Substitutions in a minibinder against probable small nuclear ribonucleoprotein E

The target was the eukaryotic probable small nuclear ribonucleoprotein E.

Target sequence: MSFKGNPKVQKVMVQPINLIFRYLQNRSRVQVWLYENISLRIEGHIVGFDEYMNLVLDDAEEVYVKTRQRRNLGRIMLKGDNITLIQNVSPTKD

Starting binder sequence: SLWENLTEEDIEKFEEIADKADEKFAKIYREIAKKEGREEMAEARAEETKVVIEEFREWLANN

Backbone model:
């Protein structure tokens, strides 16, 4: 019997708190993957976070994955329960 | 806000608090993962974050 029923696979990504803190301290630009919307990512600089993993992003942009279109949002708060992955996309310095 | 004007000592202390919390919660995460407890995992993440931030705030208030 295959185990391939139809489970909704929720992968809870344990984001180390020190990683988020380092992004904040370094003013790294991050791209945030959203739990319920794989077509859209939010990109910005982390300027704060709280106990609920809510993030405050500055210079935030919507990034549409397929079209690569971007839309400025300014400063926003992302609810922590919508975040699946935080990825550093800061430019490499030479 | 909490994240502004941190000294190097403050930054090192936060990292120390967070590393210790990661060690404490690693066992909890492993046990929850064995049971495939998705909601319990999210709750444990929130609790770890709460512990770290509360302890850091208290340290800042006393130093």
């Amino acid at each position: 019997m295959s185990f391939k029923g139809n489970p909704k696979v929720q992968k809870v990504m344990v984001q180390p708190i020190n990683l988020i803190f380092r992004y904040l301290q370094n003013r790294s630009r991050v791209q945030v993957w959203l739990y319920e919307n794989i077509s859209l990512r939010i990109e910005g600089h982390i300027v704060g976070f709280d106990e609920y993993m809510n993030l405050v992003l500055d210079d935030a942009e919507e990034v549409y994955v397929k079209t690569r279109q971007r839309r400025n949002l300014g400063r926003i708060m992302l609810k922590g329960d919508n975040i699946t992955l935080i990825q550093n996309v800061s430019p490499t310095k030479d | 806000s909490l994240w502004e004007n941190l000294t190097e000592e403050d930054i090192e202390k936060f990292e120390e608090i967070a590393d210790k919390a990661d060690e404490k919660f690693a066992k909890i995460y492993r046990e929850i993962a064995k049971k495939e407890g998705r909601e319990e995992m999210a709750e444990a993440r929130a609790e770890e974050t709460k512990v770290v931030i509360e302890e850091f705030r208290e340290w800042l208030a006393n130093n």

All structures and binding effects described here were computational predictions, not measurements.

When Y to A at position 29 and A to E at position 42 were modeled in the starting binder, the complex was destabilized. Binder Y29, in the first helix, had rested against target V14, while A42, in the second, had grazed target V12. The mutant could not be placed reliably. Losing the aromatic ring or putting a charge beside a valine could each have been responsible.

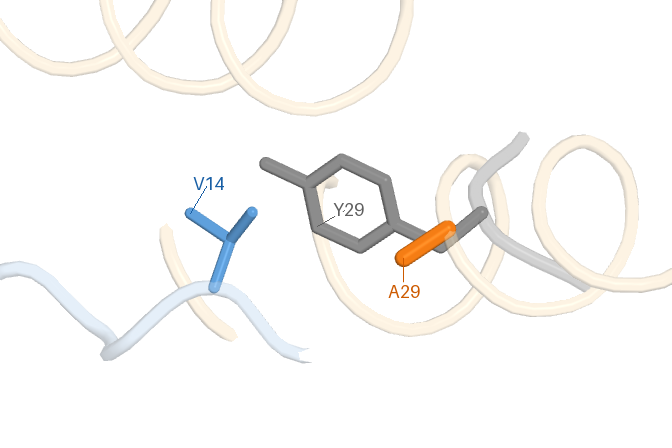
Y to A at position 29 beside target V14, with the old side chain in gray, the new one in orange and the target in blue. Throughout, dashed lines are the polar contacts of just the one model drawn; the description keeps to bonds found in a majority of the models.

With I to L at position 11 and E to G at position 15, the predicted association deteriorated. In the first helix, L11 kept the contact with target F21 but no longer reached Q25. Binder E15 had formed a salt bridge with target R22 and a backbone hydrogen bond to N18, whereas glycine only brushed F21 and R22. Glycine may also have loosened the helix.

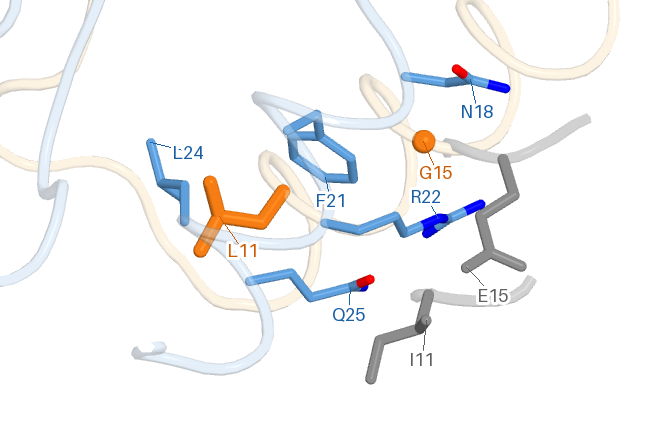
E to G at position 15 and I to L at position 11, with target N18, F21, R22 and Q25.

I to L at position 11 with D to E at position 22 yielded a binder predicted to grip far less firmly than the current lead, still the starting design. Binder I11 had lain against target F21 and Q25, and D22 had just reached target P16. Both substitutions were conservative, and no dependable bound structure emerged to explain so large a loss.

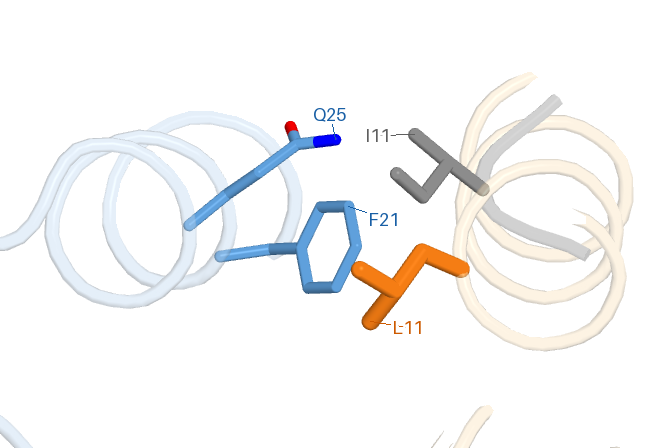
I to L at position 11, with target F21 and Q25.

When K to E at position 24 and T to M at position 49 were introduced, predicted binding was greatly weakened. Binder T49, in the second helix, had touched target E51 and M53, while K24 had made no lasting contact. The mutant's placement was uncertain, so contacts gave no explanation, although the charge reversal at position 24 may have acted indirectly.

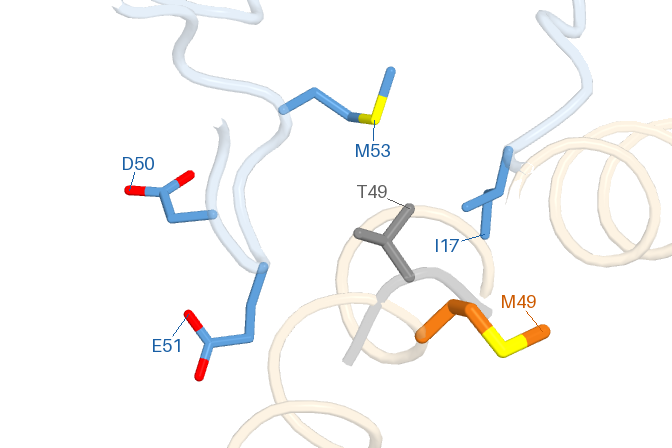
T to M at position 49, overlaid on the earlier pose, with target I17, D50, E51 and M53.

When Y to E at position 29 and R to P at position 57 were modeled, the complex was strongly destabilized and had no clear geometry. Binder Y29 had covered target V14, and R57 had formed a salt bridge with target E51. Glutamate is a poor partner for valine, and proline both removes the charge and tends to break helices, so either could have contributed.

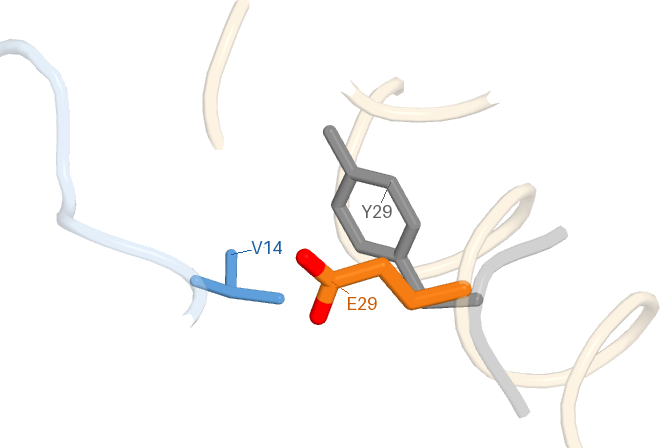
Y to E at position 29, overlaid on the earlier pose, with target V14.

With D to E at position 22 and A to L at position 42, the predicted association improved, and this mutant became the current lead. Binder E22 skimmed target P16 much as aspartate had. L42, however, settled against target V12 and D81, where alanine had hardly reached V12. Nearby, binder R38 and R45 gained hydrogen bonds to the backbone of target D81 and G80, respectively. The contacts suggested that leucine filled a gap, though it was not tested alone.

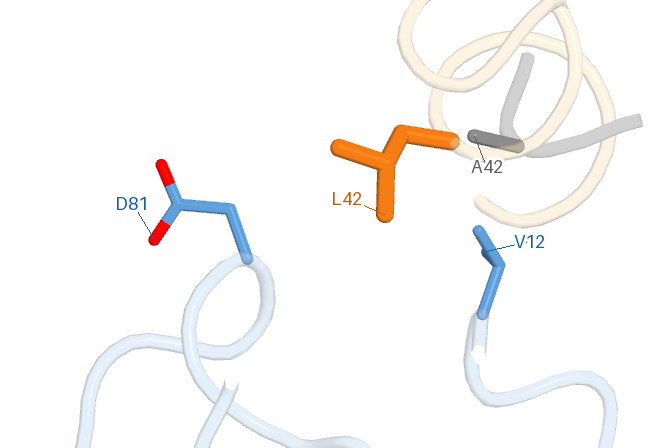
A to L at position 42, with target V12 and D81.

I to L at position 11 with Y to N at position 29 gave a binder expected to hold the target far less firmly than the new lead. No trustworthy pose was found. The small, polar asparagine probably could not replace the tyrosine ring on target V14, and leucine may have fitted target F21 and Q25 less well than isoleucine.

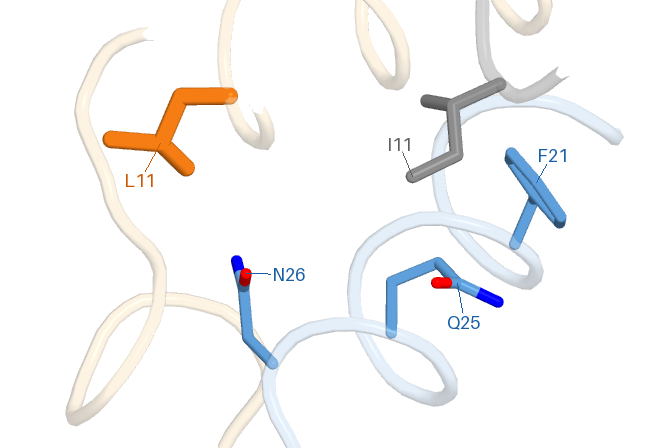
I to L at position 11, overlaid on the earlier pose, with target F21, Q25 and N26.

When E to D at position 4, I to L at position 11 and F to I at position 14 were introduced, computed binding fell sharply, leaving no defined binding mode. Binder E4, in a loop, had no stable partner, but I11 and F14 had both met target F21, with F14 also touching I17. Reshaping this hydrophobic cluster was a plausible cause.

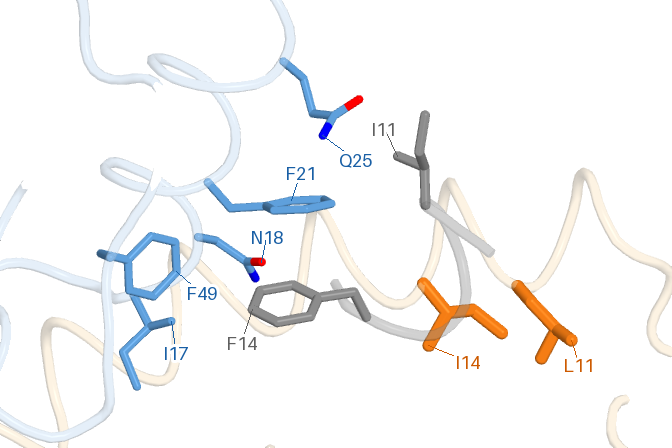
F to I at position 14 and I to L at position 11, overlaid on the earlier pose, with target I17, F21, Q25 and F49.

When I to W at position 11 and E to D at position 36 were modeled, the complex was severely destabilized. Binder E36, in the loop between the helices, had only grazed target V9. Tryptophan may have been too bulky for the site on target F21 and Q25, but there was no reliable structure to confirm this.

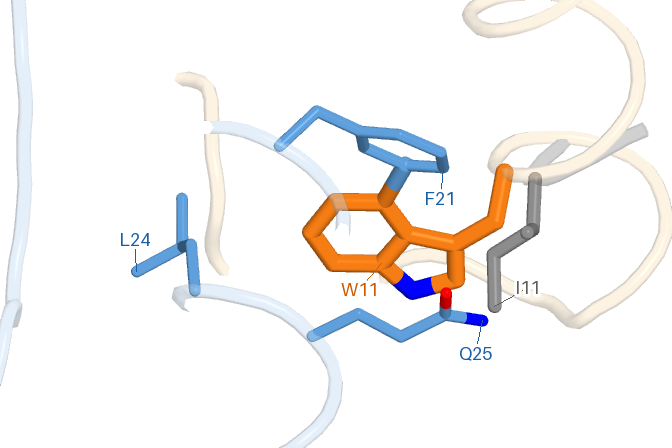
I to W at position 11, with target F21, L24 and Q25.

With I to L at position 11 and E to L at position 15, the predicted association deteriorated greatly, and the binder could not be positioned with confidence. Leucine favors helices but, like the earlier glycine, cannot form a salt bridge with target R22. This hinted that the charge of binder E15 mattered, although both mutants also carried L11.

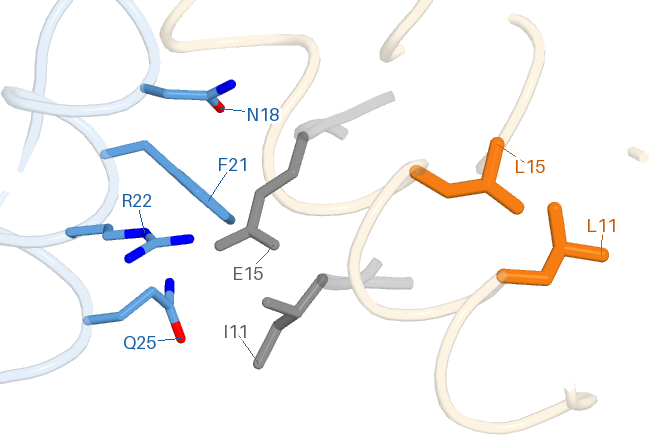
E to L at position 15 and I to L at position 11, overlaid on the earlier pose, with target N18, F21, R22 and Q25.

E to G at position 36, E to Q at position 48 and T to M at position 49 yielded a binder predicted to grip more firmly, and it became the current lead. In the previous lead, T49 had touched target I17 and E51. The longer, flexible methionine also reached target F49 and M53, plausibly filling a hydrophobic hollow. Binder Q48 stayed on target I17, and G36 lightly brushed target N6 and V9. Since M49 had fared badly alongside E24, its value seemed to depend on context, and no substitution could be credited alone.

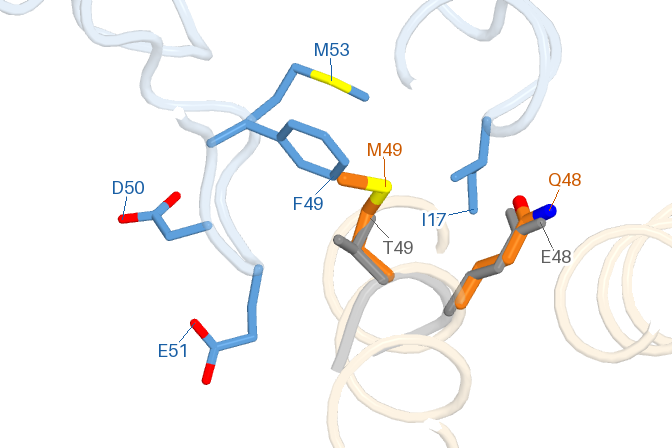
T to M at position 49 and E to Q at position 48, with target I17, F49, E51 and M53.

When G to E at position 36 and L to A at position 42 were introduced into this lead, predicted binding was much weakened, with no settled pose. Both restored starting residues. Alanine presumably gave up leucine's packing on target V12 and D81, and the loop may also have missed the flexibility of glycine.

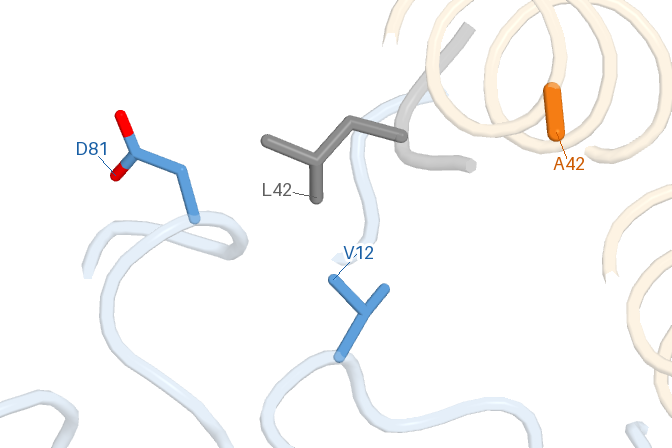
L to A at position 42, overlaid on the earlier pose, with target V12 and D81.

When D to E at position 10, G to Q at position 36 and M to A at position 49 were modeled, the complex was strongly destabilized. Binder A49 kept target E51 but lost I17, F49 and M53. The binder shifted, and its E15 let go of target N18. Position 10 still had no steady partner and Q36 only skimmed target V12, so the lost methionine packing was the likeliest cause.

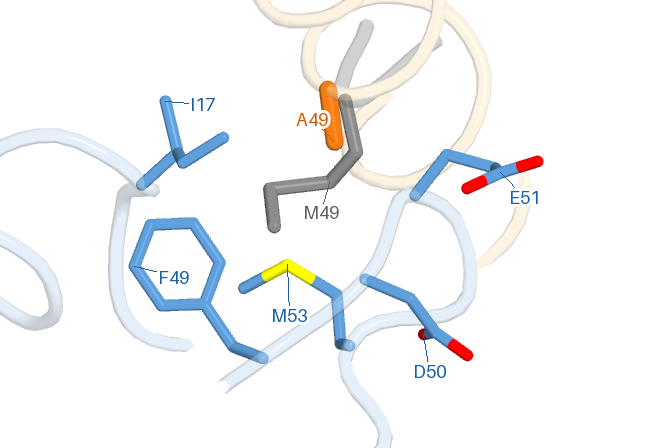
M to A at position 49, with target I17, F49, E51 and M53.

With L to Y at position 6 and R to E at position 38, the computed association became far poorer, and no convincing pose remained. Binder L6, in the opening loop, had touched target F21. R38 had lain against target V12 and Y35 and hydrogen bonded to the backbone of D81. Glutamate could not donate that bond and may have been repelled by D81, while tyrosine may have crowded F21.

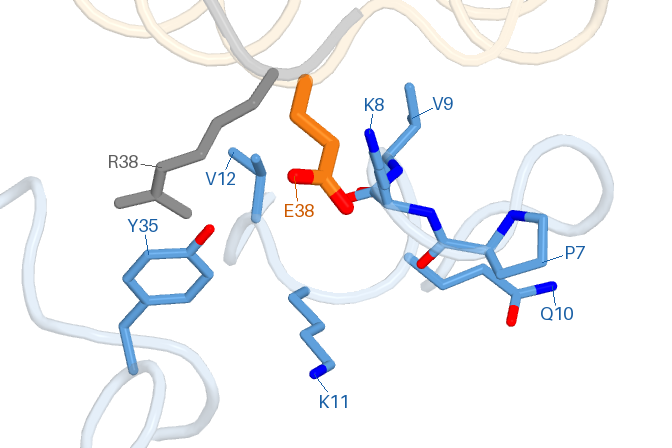
R to E at position 38, overlaid on the earlier pose, with target residues including K11, V12 and Y35.

W to L at position 3 with M to Y at position 49 gave a binder predicted to grip about as firmly as the current lead, which was retained. Binder L3 still met target F21 and F49 but lost tryptophan's contacts with L24 and G48 and its hydrogen bond to the F49 backbone. Binder Y49 kept target I17, E51 and M53, exchanged F49 for I20 and hydrogen bonded to the Q15 backbone. Gains and losses may have balanced.

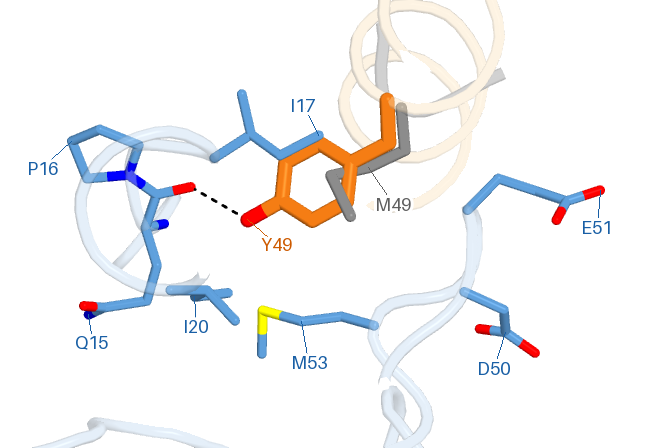
M to Y at position 49, with target Q15, I17, I20, E51 and M53.

When Y to W at position 29, M to Y at position 41 and A to E at position 46 were introduced, predicted binding was essentially unchanged, and none was carried forward. Binder W29 kept target V14 but lost the lead's contact with F3. Y41 also kept target V14, trading V9 and V12 for M13, while E46 touched target Y52 as alanine had. Continued coverage of V14 by large side chains may have explained the tolerance.

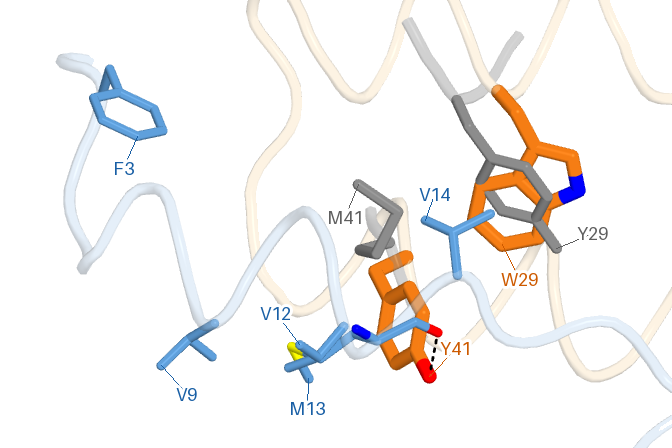
M to Y at position 41 and Y to W at position 29, with target F3, V9, V12, M13 and V14.

The best design, predicted to bind far better than the start, carried D to E at position 22, E to G at position 36, A to L at position 42, E to Q at position 48 and T to M at position 49.

Final binder sequence: SLWENLTEEDIEKFEEIADKAEEKFAKIYREIAKKGGREEMLEARAEQMKVVIEEFREWLANN

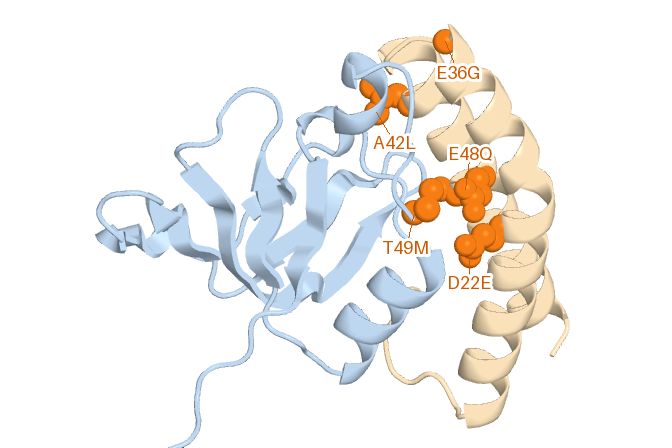
The final complex, with the target in pale blue, the binder in pale orange and the side chains that differ from the start as orange spheres.

Overall, the predictions favored broad hydrophobic coverage supported by polar contacts, although every mutant combined substitutions, so individual preferences remained inferences. Binder W3, L6, I11 and F14 surrounded target F21, with acidic E15 pairing with target R22. The favored designs had a large side chain, methionine or tyrosine, at position 49 against target I17 and M53, leucine at 42 near target V12 and D81, and an aromatic ring at 29 over target V14. Arginines at 38 and 45 supplied hydrogen bonds to the target backbone, while positions 3, 41 and 46 tolerated the replacements tried. The predictions disfavored mutants with alanine at 42 or 49, a small or nonaromatic polar residue at 29, glutamate at 38 or 42, proline at 57, or any tested replacement of binder L6, I11, F14 or E15.